The target was a BadM/Rrf2 family transcriptional regulator from Actinomycetes.

Target sequence: MHITARTDYALRAVLALAAADPATVTASALAAGEGMPLSFLKTILGELRGADLIVTQRGPERGYRLTRPATDISVGEVIRTVDGSLTDIRGEPAANASYEGTATHLRQVWMAADTAVQNIVDQVTLADVVTGNLPPHVRDLTG

Starting antibody Fv, numbered sequentially along VH and VL: VH: QVQLQESGAEVMKPGASVKISCKATGYDFTRYTMEWMKQRPGGGLEYIGEIYPFFGKGYYNEKFKGKATFTADTSSNTAYMQLSSLTSEDSAVYYCARGKRLLDYWGQGTTLTVSS VL: DIELTQSPATLSVTPGDSVSLSCRASQSVLEGLHWYQQKSHEPPRLLIKYADRLESGIPSRFSGSGSGTDFTLSINSVETEDFGMYFCGQGLSDTITFGGGTKLEIK

All structures and binding effects here are model predictions, so experiments might tell a different story.

Here's the takeaway for the first design, VH K57M with VH R101K: predicted binding deteriorated. VH Lys57 had formed a salt bridge with the target's Asp140, whereas methionine rested against target His137 and Leu141. VH position 101 made no lasting contact either way, so the lost charge pair was the likelier cause.

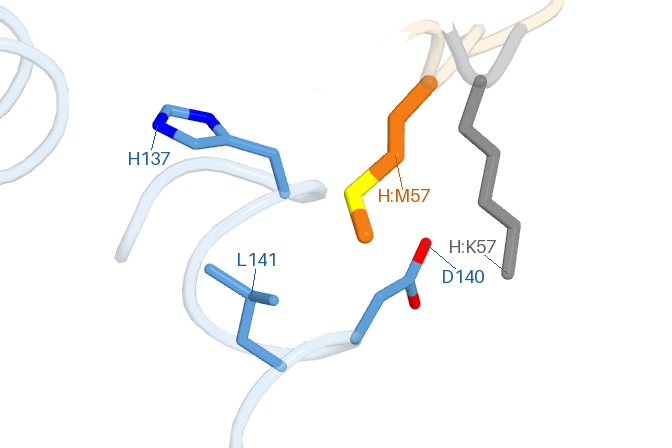
VH K57M near target His137, Asp140 and Leu141, with the old side chain gray, the new one orange and target residues blue. Here and below, any dashes link polar atoms that lie close in one sampled model; the discussion ignores those that don't recur across predictions.

In the next design, VH F55Y, VL G32D and VL D94L made the binder far less sticky in the model. VH Phe55 had leaned on target His137, and VL Asp94 had paired with target Arg139. Leucine cannot keep that pairing, but no reliable complex emerged to show what failed.

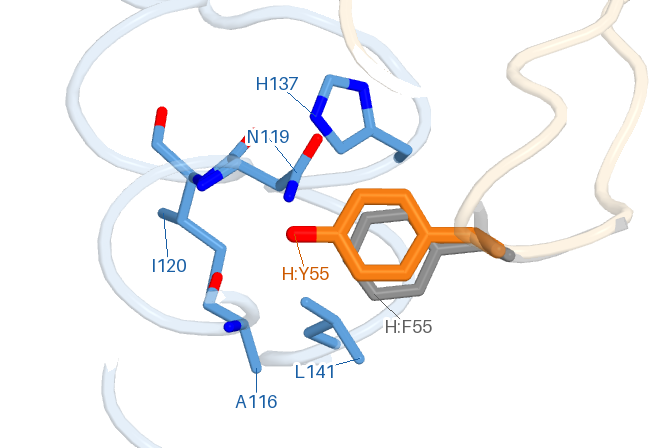
VH F55Y laid onto the earlier pose, near target Asn119, His137 and Leu141.

With VH K57L, VH K100R and VL L33F, the predicted hold on the target loosened sharply, and the binder could not be placed with confidence. Of the three original residues, only VH Lys57 had made a steady contact, again suggesting that its bridge to target Asp140 mattered.

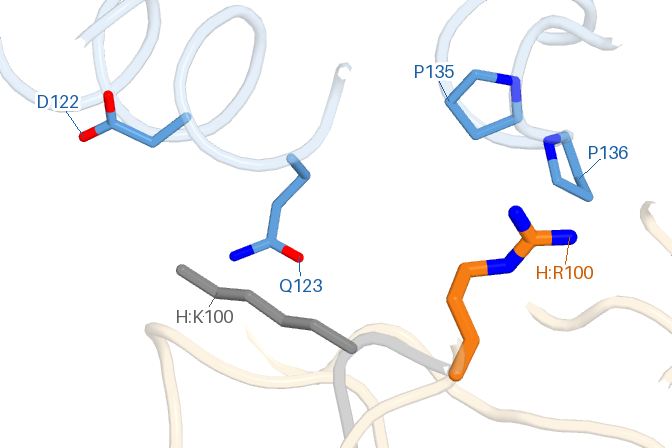
VH K100R with target Asp122, Gln123, Pro135 and Pro136.

The design carrying VH Y52H, VL Y50R and VL D94N was predicted to perform on par with the incumbent, still the starting antibody, and was not kept. VH His52 added hydrogen bonds to target Asn119 and Gln123. VL Arg50 formed a salt bridge with target Asp72 but gave up packing against Pro69 and Thr71, while VL Asn94 traded the bridge to target Arg139 for contacts with Leu134 and Pro136. Gains and losses may have cancelled.

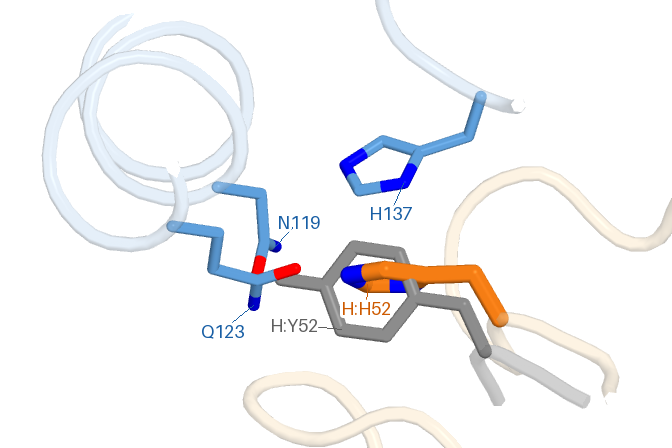
VH Y52H with target Asn119, Gln123 and His137.

When VH F54Q and VL Y50N were introduced, predicted binding declined steeply, leaving no trustworthy structure. VH Phe54 had covered target Thr115, Ala116 and Asn119, and VL Tyr50 had covered target Pro69, Thr71 and Asp72. Smaller amides probably could not replace those broad rings.

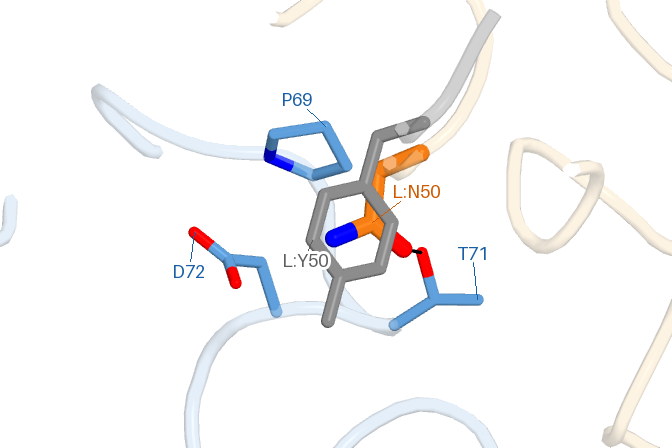
VL Y50N with target Pro69, Thr71 and Asp72.

The takeaway for VH Y52F with VH F54W: predicted binding improved, giving a new incumbent. In CDR-H2, Phe52 kept its packing against target Gln123 and His137 and added Asn119, while VH Trp54 sat on target Ala116 and Asn119. The VH Thr30 backbone also gained a hydrogen bond to that asparagine, so the pair may have seated the antibody more snugly against the helix.

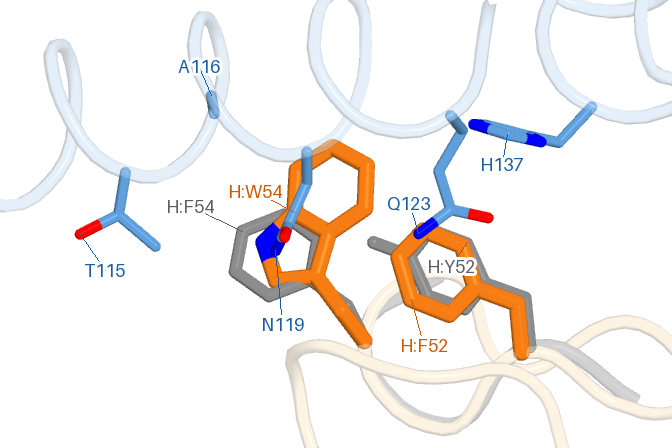
VH Y52F and F54W with target Ala116, Asn119, Gln123 and His137.

Together, VH T33Q, VH W54M and VL G32W rendered the modelled binder much less sticky, with no dependable placement. VH Thr33 and VL Gly32 had only grazed target Gln123 and Thr71, respectively. Bulkier replacements may have crowded those spots just as VH position 54 lost its ring.

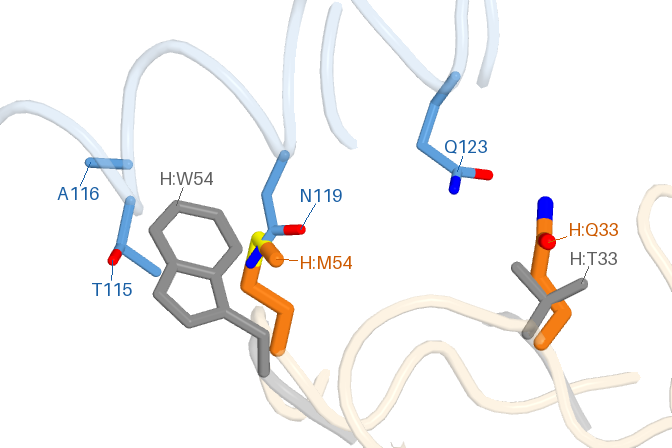
VH W54M and T33Q laid onto the earlier pose, with target Ala116, Asn119 and Gln123.

With VH F52L, G58A and K100R, the computed grip weakened greatly, and the binding geometry became uncertain. Only VH Phe52 had been in steady contact, so a plausible culprit was the loss of its flat face against target Asn119, Gln123 and His137.

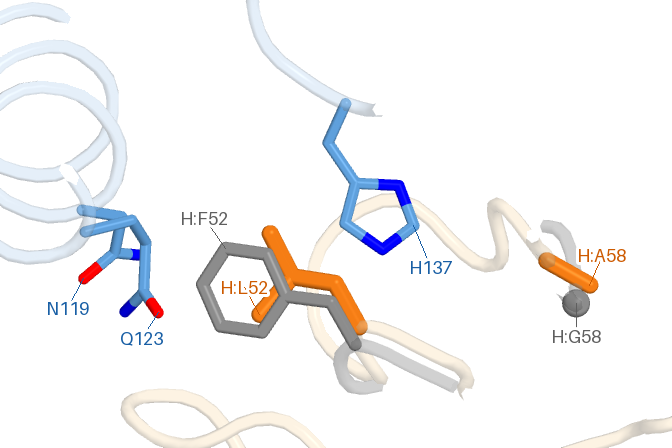
VH F52L and G58A with target Asn119, Gln123 and His137.

The VL E31K, L92F and S93N design was predicted to outperform the incumbent, and replaced it. VL Glu31 had sat close to the target's Asp21, and lysine removed that like-charge pairing while still touching target Pro69. VL Phe92 pressed against target Thr71, which leucine had only brushed, and VL Asn93 just reached target Asn133. Charge relief may have helped, though no mutation was tested alone.

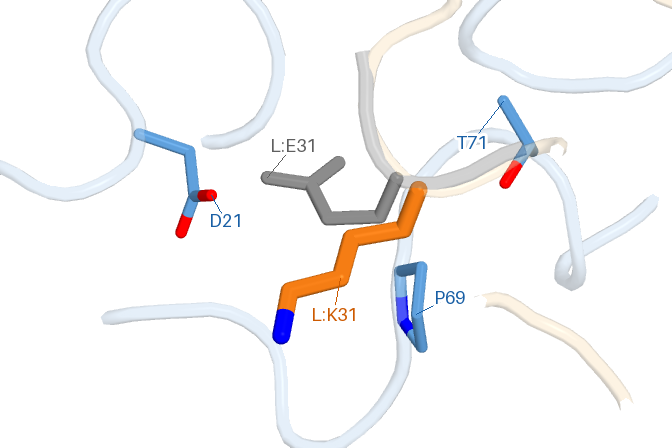
VL E31K with target Asp21, Pro69 and Thr71.

When VH W54L and VL F92L entered the incumbent, predicted binding fell drastically, and no convincing complex formed. The VL mutation merely restored a previously workable leucine, which cast more suspicion on removing VH Trp54 from target Ala116 and Asn119.

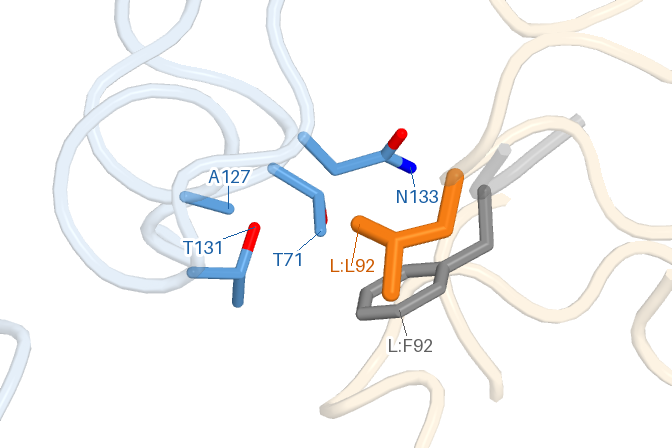
VL F92L with target Thr71, Ala127, Thr131 and Asn133.

For VH W54F, VH K100R and VL F92L, the verdict was weaker predicted binding. VH Phe54 still lay against the target helix, but the VH Thr30 bond to target Asn119 disappeared, and VL Leu92 made only glancing contacts. The drop was milder than with leucine at VH position 54, consistent with a preference for a ring there.

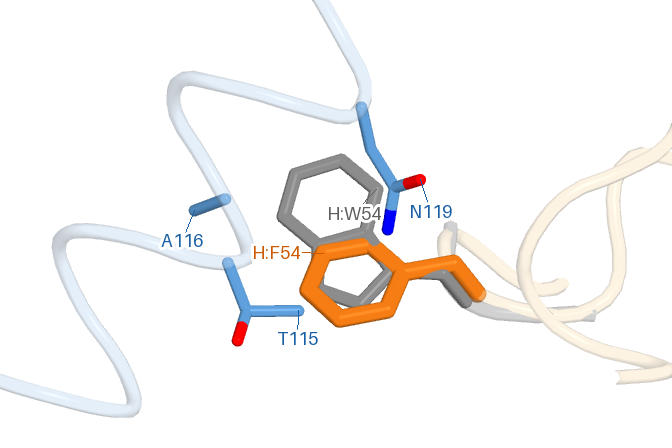
VH W54F with target Thr115, Ala116 and Asn119.

VH T30Y, VH K57M and VL D94Y left the binder far less sticky in the prediction. VH Tyr30 gained packing against target Thr115, and VL Tyr94 against target Pro135 and Pro136. However, the salt bridges to target Asp140 and Arg139 both vanished, as did the hydrogen bond from VH Tyr59 to that aspartate. Extra packing apparently could not pay for them.

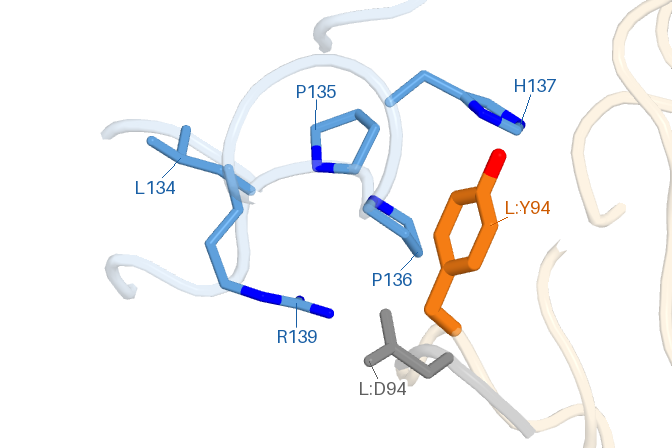
VL D94Y with target Pro135, Pro136 and Arg139.

With VL L33F, Y50H and F92L, the predicted hold tightened, and all three mutations were carried forward. VL His50 hydrogen-bonded to both Thr71 and Asp72 in a target loop, where tyrosine had bonded only to Asp72. VL Phe33 made no steady contact, and VL Leu92 only faint ones. Elsewhere, VH Lys100 met target Gln123, VH Arg101 bonded to the target's Asn133 backbone, and the VL Lys31 backbone bonded to target Thr71, so the benefit may have been spread across the interface.

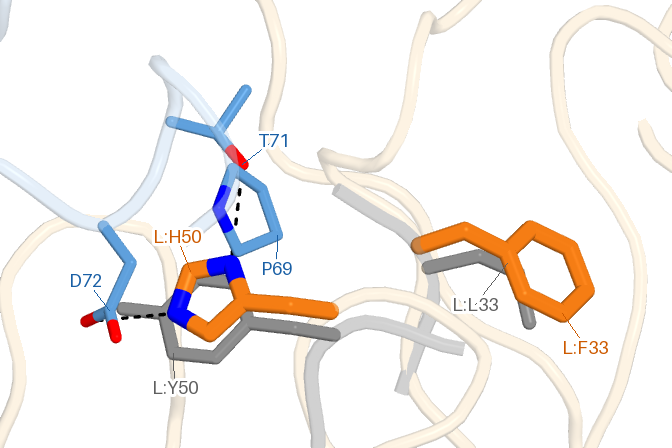
VL Y50H and L33F with target Pro69, Thr71 and Asp72.

Against the target, the VH F52L and W54F design was expected to perform worse than the incumbent. VH Leu52 no longer reached target Asn119. Although VH Phe54 stayed on the helix, hydrogen bonds from VH Thr30 and Arg31 to target Asn119 and Gln118 were lost. The larger side chains may have helped position neighboring CDR-H1.

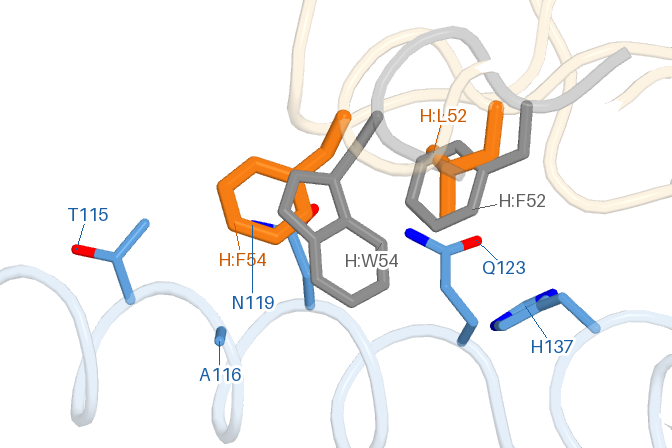
VH W54F and F52L with target Ala116, Asn119, Gln123 and His137.

When VH F52Y and Y59W were introduced, modelled binding declined. Local contacts did not explain it: VH Trp59 kept the tyrosine's partners, and VH Tyr52 added a hydrogen bond to the target's Asn119 backbone. The same two CDR-H1 hydrogen bonds disappeared again, however, hinting at an indirect cost.

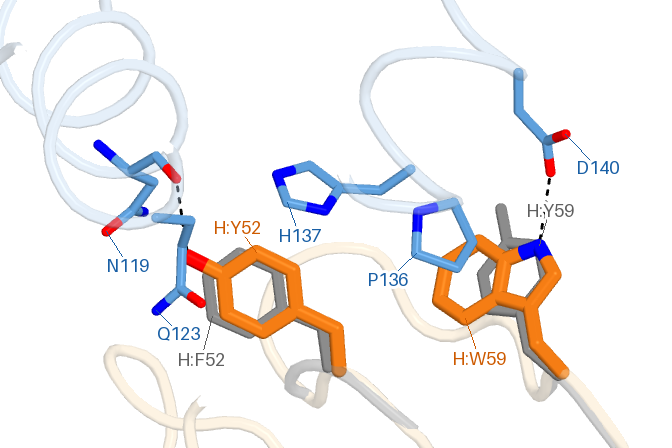
VH Y59W and F52Y with target Asn119, Pro136, His137 and Asp140.

The upshot of VH T30L, VL L30A and VL L92S: predicted binding deteriorated. VH Leu30 preserved the backbone bond to target Asn119. The smaller VL residues shed light contacts around target Thr71, which may have mattered, though the contacts offered no clear explanation.

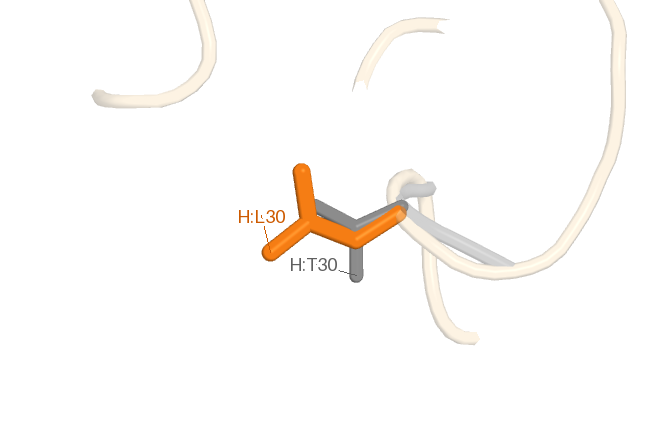
VH T30L, with no target residue near enough to draw.

VH R31Q and VL R53E made the binder less sticky in the model. VH Gln31 lost the arginine's salt bridge to target Asp122 and its hydrogen bond to Gln118. VL Arg53 had paired with target Asp72, whereas glutamate put a negative charge beside it. Both mutations plausibly worsened the charge match.

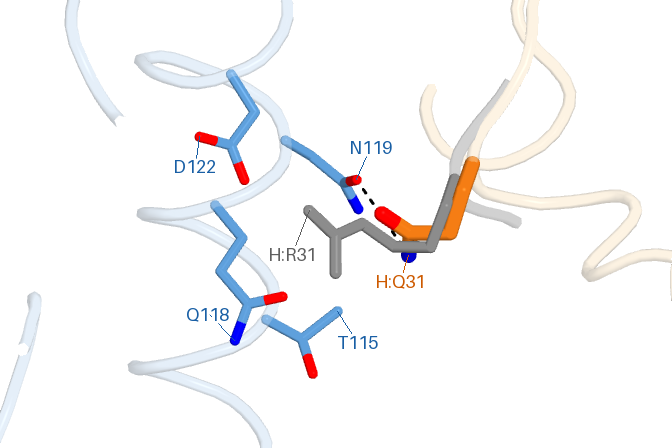
VH R31Q with target Thr115, Gln118, Asn119 and Asp122.

The best design overall carried VH Y52F and F54W with VL E31K, L33F, Y50H and S93N, while VL position 92 had returned to leucine. It was predicted to bind far better than the start, with a confidently modelled interface.

Final sequence: VH: QVQLQESGAEVMKPGASVKISCKATGYDFTRYTMEWMKQRPGGGLEYIGEIFPWFGKGYYNEKFKGKATFTADTSSNTAYMQLSSLTSEDSAVYYCARGKRLLDYWGQGTTLTVSS VL: DIELTQSPATLSVTPGDSVSLSCRASQSVLKGFHWYQQKSHEPPRLLIKHADRLESGIPSRFSGSGSGTDFTLSINSVETEDFGMYFCGQGLNDTITFGGGTKLEIK

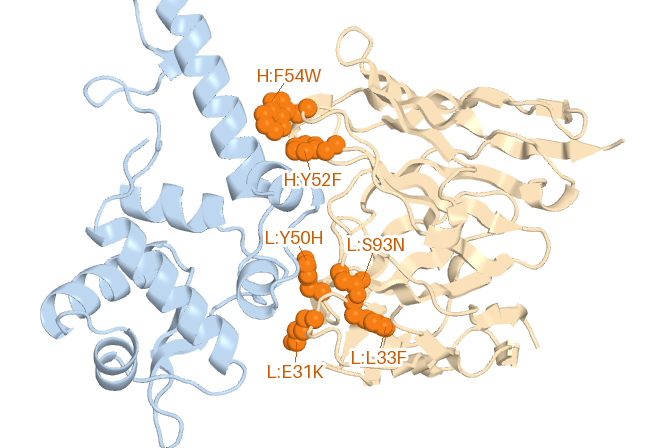
The final complex, with the target pale blue, the binder pale orange and side chains that differ from the start as orange spheres.

Against this target, the predictions favored an aromatic CDR-H2 lying across the helical surface around target Asn119 and His137. That meant VH Phe52 and Trp54, supported by VH Phe55 and Tyr59 and by a backbone hydrogen bond from VH Thr30. At the target's Pro69 to Asp72 stretch, they favored a hydrogen-bonding histidine at VL position 50 and lysine over glutamate at VL position 31.

They also favored keeping opposite charges paired: VH Arg31 with target Asp122, VH Lys57 with target Asp140, VH Arg101 with target Asp128, VL Arg53 with target Asp72, and VL Asp94 with target Arg139. Because mutations always came in groups, individual preferences remain inferences. The clearest things to avoid were a nonaromatic residue at VH position 54, leucine at VH position 52, and trading salt bridges for hydrophobic contact.